# A nanobody against the helical face of ribosomal protein bS20

A tyrosine on one of the target's helices was the landmark of this site, with aliphatic and charged side chains around it. The target was small ribosomal subunit protein bS20 from an Acidobacteriota bacterium, and the binder was a nanobody of 116 residues. All structures were models, and computation, rather than measurement, decided whether a replacement strengthened, weakened or maintained binding.

Target sequence: MANIRSAEKQRRQAAKAQVRNRTGKSRLKSALKKARTAIAGGDTDINILRSGYSEIDKAARRGLIKNNTADRYKSRLAAAAKRVAK

Starting nanobody: EVQLQASGGGLVQAGGSLRLSCAASRSIAGVSFAGWYRQAPGKQRELVASIFPYDLPLYPDSVKGRFAISRDNAENTVYLQMNSLKPEDTAVYYCNTERNYSSSFWGQGTQVTVSS

This is the structural model for those sequences.
């Protein structure tokens, strides 16, 4: 019954992938919220922006978001920061 | 291995200008951060200019209004325009690029000396 054991392994690997994907989406959401909150308060700290861009790019590389979505997130983040930083 | 070549340093009088270049030996398309740092003798290396995607430059207060960073992906080069130079700007200037979240590529430094 090798097919049954292979199906069980595939299910276990899919469950691991689902947890990893949920964790990655949560990391992206948290990083974006942190960056947006700092910008709304007038703070364009380099490290917060670097973290935000890094998490967007990481999420796109892992397939959690499409490349066009990643480009839009980065473009909007830069535009918001430019309005505050002068 | 990426080699970075910083150039454009030299001796200049206070109030003068210099333009530094950082040329990469390989494509820098896709890097998420490019920056210029400086290190004076006995001091820690400090960031003096950074540029993020979509042309977002950031500077510390010590150089804001005097320094301008720019990036040319077609030439694989990052530039630093330095105006109204002061003796306290004297340092070795370094460039780096950052790719994929945590990687950094450090270049050779170029000496900038500003005489009073």
């Amino acid at each position: 019954m090798a097919n049954i054991r292979s199906a069980e392994k595939q299910r276990r690997q899919a469950a691991k992938a689902q947890v990893r994907n949920r964790t990655g989406k949560s990391r992206l959401k948290s990083a974006l919220k942190k960056a947006r909150t700092a910008i709304a308060g007038g703070d364009t700290d380099i490290n917060i922006l670097r973290s935000g861009y890094s998490e967007i790019d990481k999420a796109a590389r892992r397939g959690l978001i499409k490349n066009n979505t990643a480009d839009r997130y980065k473009s909007r983040l830069a535009a918001a920061a430019k309005r505050v930083a002068k | 291995e990426v080699q970075l070549q910083a150039s454009g340093g030299g001796l200049v009088q206070a109030g003068g200008s210099l333009r530094l270049s950082c040329a990469a030996s390989r494509s820098i398309a896709g890097v998420s951060f490019a920056g210029w740092y400086r290190q004076a003798p006995g001091k820690q290396r400090e960031l003096v200019a950074s540029i993020f995607p979509y042309d977002l430059p950031l500077y510390p207060d010590s150089v804001k209004g005097r320094f301008a960073i720019s990036r040319d992906n077609a030439e694989n080069t990052v530039y630093l325009q330095m105006n109204s130079l002061k003796p306290e700007d004297t340092a070795v200037y370094y460039c780096n690029t950052e790719r994929n979240y945590s990687s950094s590529f450090w270049g050779q430094g170029t000496q900038v000396t500003v005489s009073s």

Residues are numbered sequentially along each chain, not by an antibody scheme. Every replacement was in the nanobody, and each variant was compared with the parent sequence, the best design up to that point.

## CDR2 and CDR3 around the target's Tyr53

The first variant, p.Phe52Tyr, had lower predicted affinity. In CDR2, Phe52 had rested against the target's Ile46, Leu49, Arg50 and Tyr53. The added hydroxyl may have been awkward in this largely nonpolar patch, but the variant could not be placed reliably.

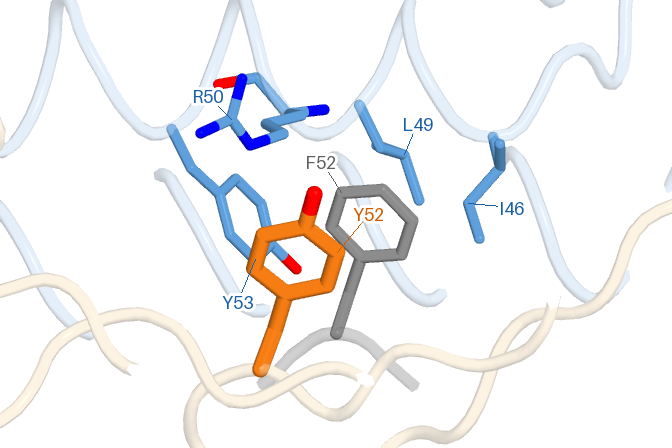
The p.Phe52Tyr replacement beside target Ile46, Leu49, Arg50 and Tyr53, with the old side chain gray, the new one orange and target residues blue. The close-ups each come from a single predicted structure, whose polar contacts are dashed; the description keeps to bonds found in a majority of the models.

In CDR3, p.Tyr101Phe gave much higher predicted affinity. Tyr101 had lain against the target's Ser54, Asp57, Lys58 and Arg61, hydrogen bonding to the backbone of Asp57 and Lys58. Phe101 instead met Arg50, Tyr53 and Ser54, while the nanobody's Phe33 lost contact with Arg50. Removing the hydroxyl apparently let the ring settle beside the target's tyrosine. This variant became the parent sequence.

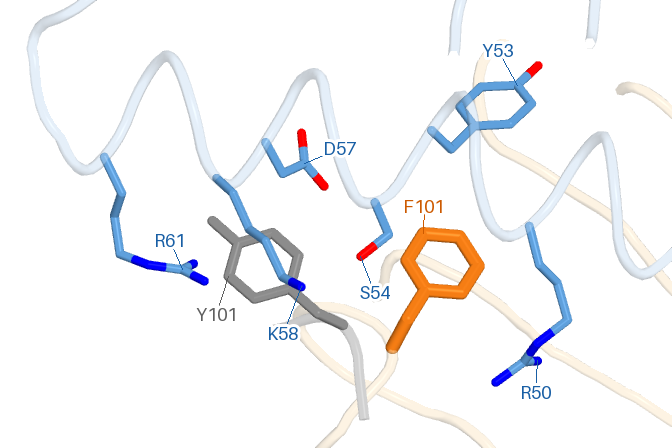
The p.Tyr101Phe replacement with target Arg50, Tyr53, Ser54, Asp57, Lys58 and Arg61.

With p.Pro53Trp, predicted affinity was far lower. The nanobody's Pro53, in CDR2, had touched the target's Tyr53 and hydrogen bonded to it through its own backbone. No dependable complex emerged, perhaps because a bulky indole could not substitute for a compact ring that shaped the loop.

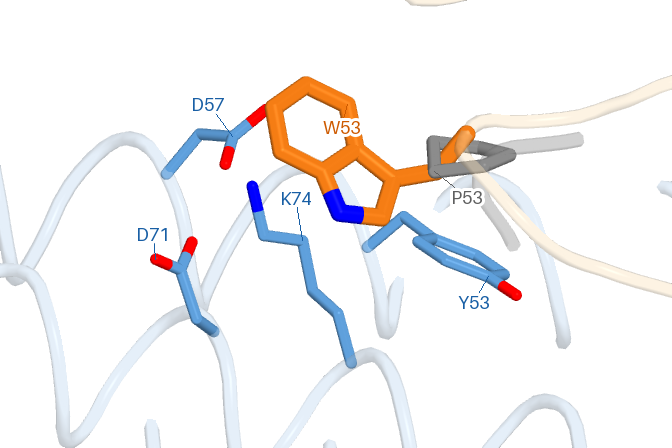
The p.Pro53Trp variant laid onto the earlier pose, near target Tyr53, Asp57, Asp71 and Lys74.

## The aromatic positions of both loops

Combining p.Phe52Tyr, p.Tyr54Phe and p.Phe101Trp left predicted affinity much lower. Tyr54 of CDR2 had lain along the target's Lys74 and Ser75, donating a hydrogen bond to the Asp71 backbone that phenylalanine could not make. With three rings changed and the binding mode uncertain, no single cause could be assigned.

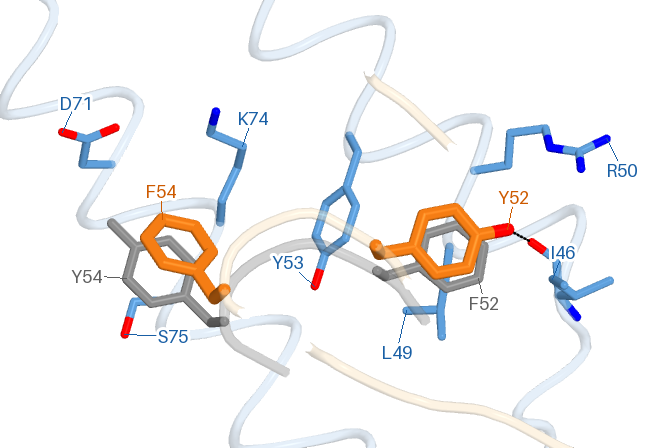
The p.Phe52Tyr and p.Tyr54Phe replacements with target Ile46, Leu49, Arg50, Tyr53, Asp71, Lys74 and Ser75.

Predicted affinity was also far lower for p.Phe52Tyr, p.Asn100Gly and p.Phe101Trp together. Asn100 of CDR3 had hydrogen bonded to the target's Arg61. Glycine removed that side chain and may have loosened the loop, although the unreliable model could not separate these effects from the ring changes.

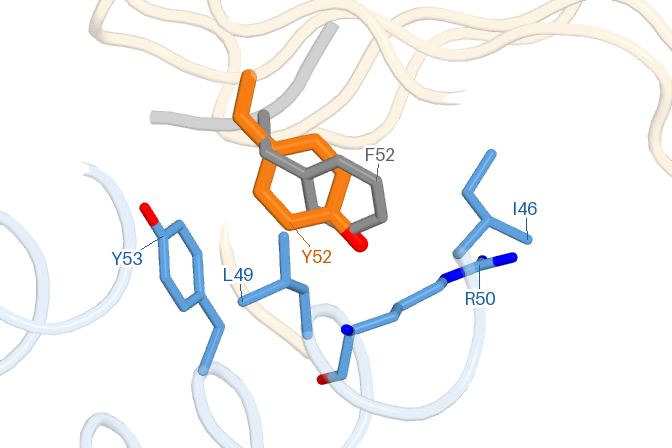
The p.Phe52Tyr replacement in this combination, with target Ile46, Leu49, Arg50 and Tyr53.

A variant carrying p.Phe52Leu, p.Tyr54Trp and p.Phe101Thr had sharply lower predicted affinity. It removed both rings flanking the target's Tyr53 and enlarged the one beside Lys74. Lost packing was a plausible cause, but no trustworthy pose was available to confirm it.

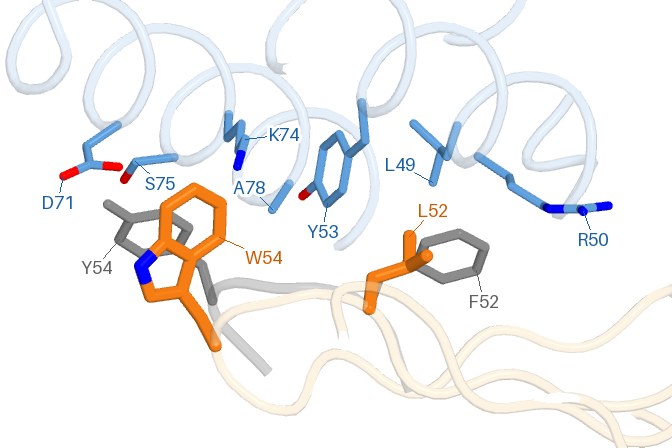
The p.Tyr54Trp and p.Phe52Leu replacements with target Leu49, Arg50, Tyr53, Asp71, Lys74, Ser75 and Ala78.

## The surface from Ile46 to Ser54 of the target

At the base of CDR2, p.Ser50Asn made predicted affinity much lower. Ser50 had only grazed the target's Ile46, whereas asparagine pressed against it. The nanobody's Phe33 regained Arg50, but Phe101 exchanged Arg50 for Asp57, and Leu56 lost the target's Leu49. A larger polar group here seemed to disturb the packing nearby.

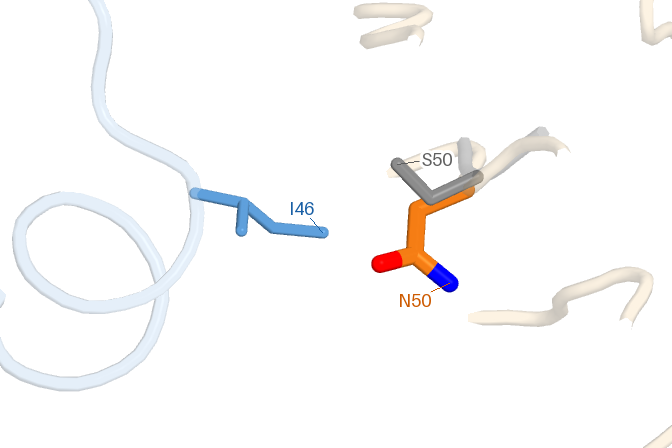
The p.Ser50Asn replacement beside target Ile46.

Tested alone on the Phe101 parent sequence, p.Phe52Tyr gave far lower predicted affinity. The phenyl ring's fit against the target's Ile46, Leu49, Arg50 and Tyr53 again gave way to an uncertain complex. In this background, the hydroxyl alone sufficed for the loss.

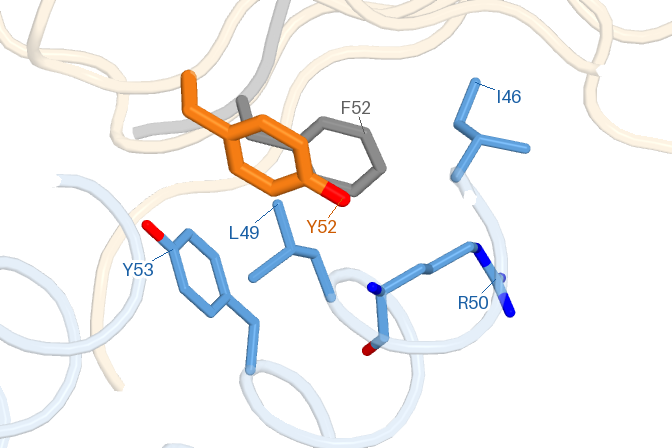
The p.Phe52Tyr replacement with target Ile46, Leu49, Arg50 and Tyr53.

For p.Phe101Gln, predicted affinity was much lower. Phe101 had covered the target's Arg50, Tyr53 and Ser54, and a flexible amide presumably made a poor substitute for its broad face. The nanobody's position was unresolved.

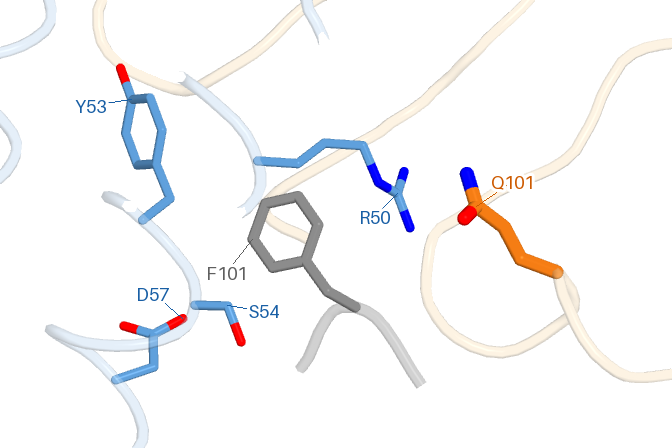
The p.Phe101Gln variant laid onto the earlier pose, with target Arg50, Tyr53, Ser54 and Asp57.

The p.Phe101Leu variant likewise had far lower predicted affinity and no credible pose. Leucine kept the hydrophobic character, so the result suggested that this patch needed the size or flatness of a ring as well.

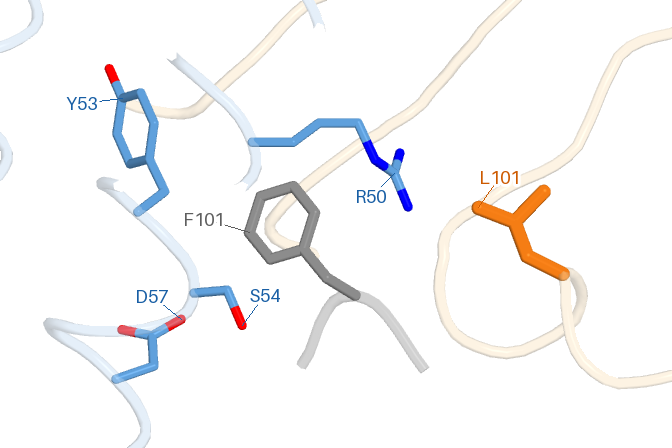
The p.Phe101Leu variant laid onto the earlier pose, with target Arg50, Tyr53, Ser54 and Asp57.

Predicted affinity was markedly lower with p.Phe52Glu. Although the target's Arg50 offered a positive partner, a carboxylate would also have faced Ile46 and Leu49, where shedding its water would be costly. This remained an inference, as the complex was poorly defined.

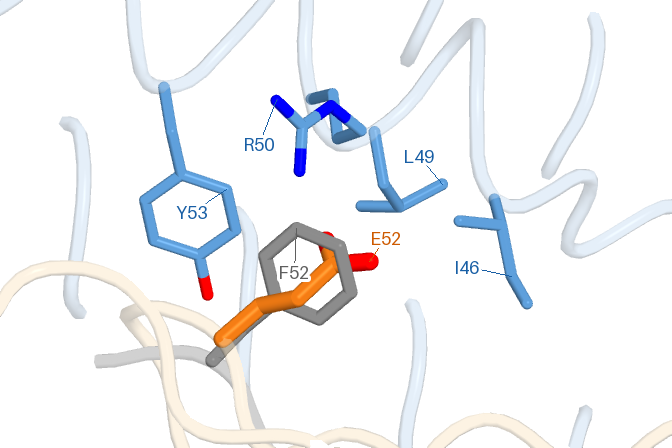
The p.Phe52Glu variant laid onto the earlier pose, with target Ile46, Leu49, Arg50 and Tyr53.

## The loops across both target helices

The CDR2 replacement p.Asp55Pro resulted in much lower predicted affinity. Asp55 had only brushed the target's Lys82, so direct contact explained little. Proline restricts the backbone and lacks an amide hydrogen, which may have distorted the loop; no convincing pose was found.

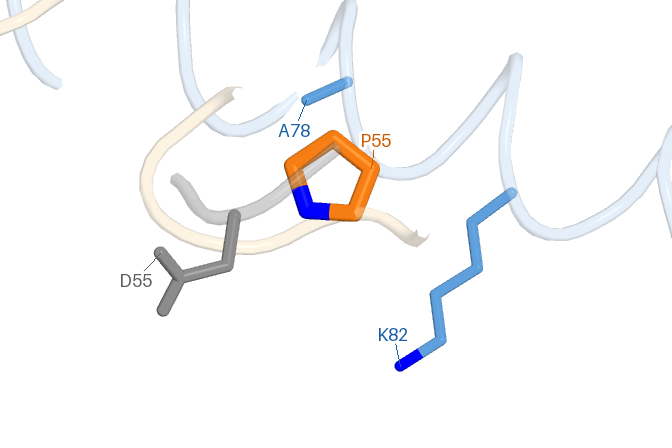
The p.Asp55Pro replacement near target Ala78 and Lys82.

On its own, p.Phe101Trp gave higher predicted affinity. Tryptophan kept the contacts with the target's Arg50, Tyr53 and Ser54 and added a hydrogen bond to Asp57, although the nanobody's Leu56 lost Leu49. The indole, a broad ring with a hydrogen bond donor, appeared to suit a patch bordered by an acid. Trp101 was carried forward.

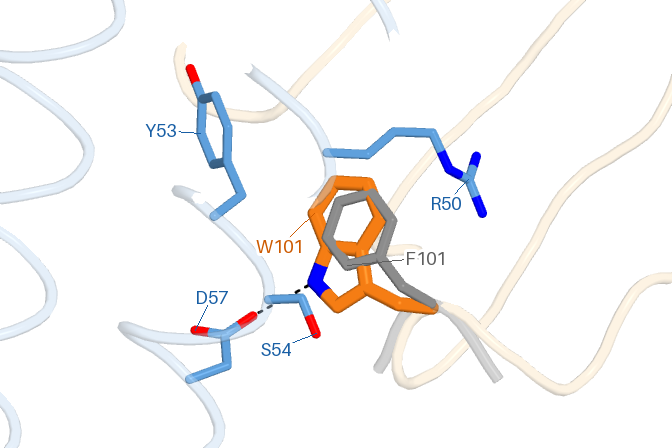
The p.Phe101Trp replacement with target Arg50, Tyr53, Ser54 and Asp57.

Next, p.Phe52Tyr, p.Tyr54Phe and p.Pro57Ile together yielded higher predicted affinity and became the parent sequence. Tyr52 kept the target's Ile46, Leu49 and Tyr53 but not Arg50. Phe54 stayed against Asp71, Lys74 and Ser75 and retained its backbone hydrogen bond to Lys82, losing the bond to Asp71. The nanobody's Leu56 took over contact with Leu49 from Leu58, and its framework Lys64 hydrogen bonded to the target's Ala85 backbone. Trp101 lost its bond to Asp57.

Neither proline nor isoleucine at nanobody position 57 touched the target consistently. Yet only Ile57 distinguished this sequence from the earlier Tyr52, Phe54 and Trp101 combination, which had fared so poorly. Releasing the proline may have let CDR2 accommodate the new rings, though the contacts did not establish this.

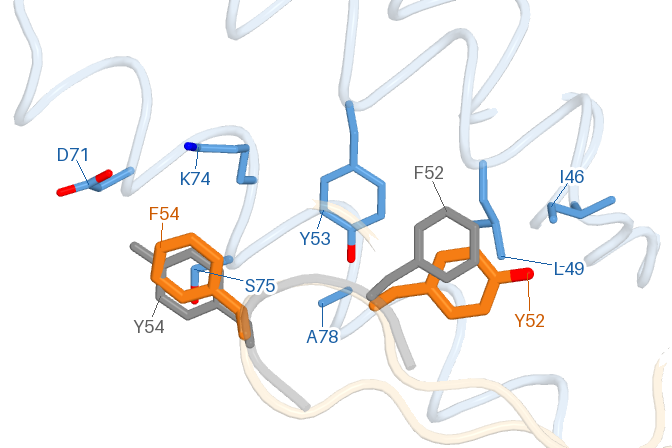
The p.Tyr54Phe and p.Phe52Tyr replacements with target Ile46, Leu49, Tyr53, Asp71, Lys74, Ser75 and Ala78.

## CDR2 and its neighbors, from Ile46 to Lys82 of the target

With p.Phe33Tyr, p.Tyr52Trp and p.Leu56Glu, predicted affinity was far lower. Phe33 of CDR1 had touched the target's Ile46, as had Tyr52, while Leu56 had nestled among Leu49, Ala78, Ala81 and Lys82. Added polarity, bulk or charge could each have contributed, and the model was too uncertain to distinguish them.

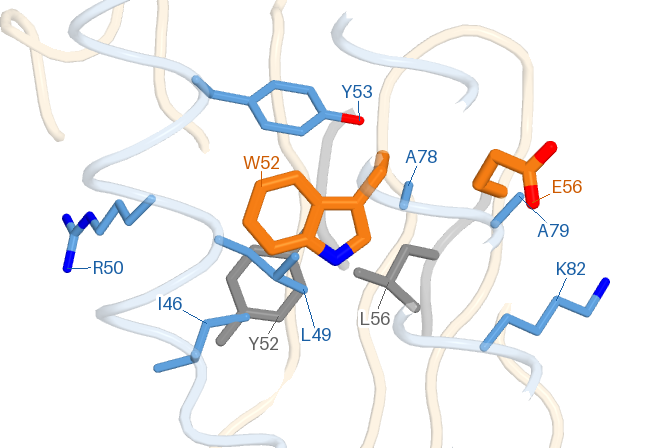
The p.Tyr52Trp and p.Leu56Glu replacements with target Ile46, Leu49, Arg50, Tyr53, Ala78, Ala79 and Lys82.

Much lower predicted affinity followed p.Tyr52Phe, p.Phe54Trp and p.Leu58Arg. Phe52 recovered the target's Arg50, and Trp54 kept the contacts of Phe54. In CDR2, Arg58 packed against and hydrogen bonded to the target's Thr44, which leucine had only skimmed. Trp101 regained its bond to Asp57, while Lys64 lost its bond to Ala85. These contacts did not explain so large a drop.

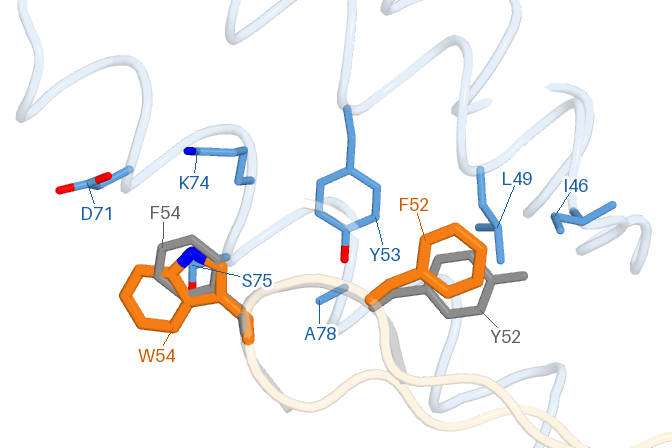
The p.Phe54Trp and p.Tyr52Phe replacements with target Ile46, Leu49, Tyr53, Asp71, Lys74, Ser75 and Ala78.

By itself, p.Leu56Glu produced far lower predicted affinity, with no reliable complex. Despite the target's nearby Lys82, the hollow formed by Leu49, Ala78 and Ala81 probably could not accommodate a charge. This replacement could have been enough to account for the loss in the earlier triple variant containing it.

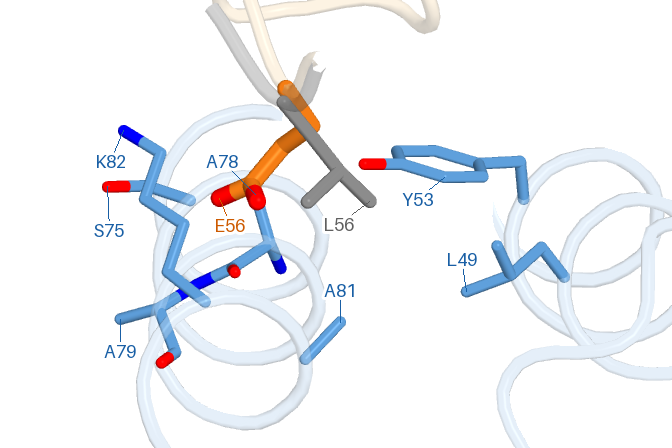
The p.Leu56Glu variant laid onto the earlier pose, with target Leu49, Tyr53, Ser75, Ala78, Ala79, Ala81 and Lys82.

Predicted affinity for p.Phe54Asn was much lower. Asparagine touched the target's Lys82 and kept the backbone bond to it, but gave up Asp71, Lys74 and Ser75. The nanobody shifted: Phe33 and Tyr52 left Ile46, Pro53 lost its bond to Tyr53, and new contacts formed from Phe33 and Leu47 to Arg50 and from Ser50 to Ile46. The ring at position 54 thus appeared to help hold the whole orientation.

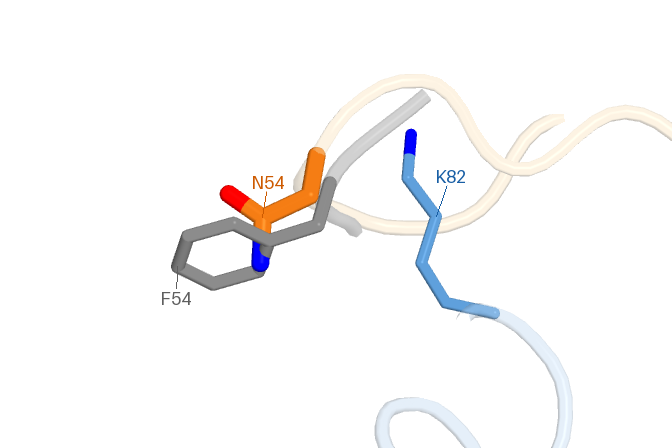
The p.Phe54Asn replacement near target Lys82, with the old binder laid onto the new pose.

## What the target wanted

The best design carried p.Phe52Tyr, p.Tyr54Phe, p.Pro57Ile and p.Tyr101Trp. Its predicted affinity was far higher than that of the starting nanobody, and its interface was modelled with confidence.

Final nanobody: EVQLQASGGGLVQAGGSLRLSCAASRSIAGVSFAGWYRQAPGKQRELVASIYPFDLILYPDSVKGRFAISRDNAENTVYLQMNSLKPEDTAVYYCNTERNWSSSFWGQGTQVTVSS

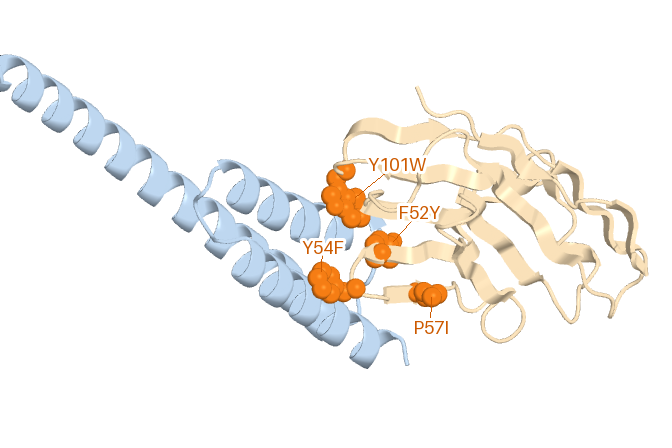
The final complex, with the target pale blue, the nanobody pale orange and side chains that differ from the start as orange spheres.

The predictions favored aromatic rings around the target's Tyr53. Nanobody position 101 did best with tryptophan, then phenylalanine, against Arg50, Tyr53 and Ser54. Position 52 suited phenylalanine over Ile46 and Leu49, with tyrosine succeeding only alongside Phe54, Ile57 and Trp101. On the other helix, position 54 favored a phenylalanine or tyrosine ring along Lys74 and Ser75, and position 56 a nonpolar leucine beside Ala78 and Ala81.

Supporting these in the final model were the nanobody's Phe33 and Leu47 on the target's Ile46, and an untested salt bridge from its Glu98 to Arg50. CDR2 backbone hydrogen bonds reached the target's Tyr53 and Lys82.

The predictions argued against glutamate at nanobody positions 52 and 56, leucine or glutamine at 101, asparagine at 50 or 54, tryptophan at 53 and proline at 55. A charged neighbor on the target did not make a nonpolar patch receptive to charge, and extra hydrogen bonds were no guarantee of higher predicted affinity.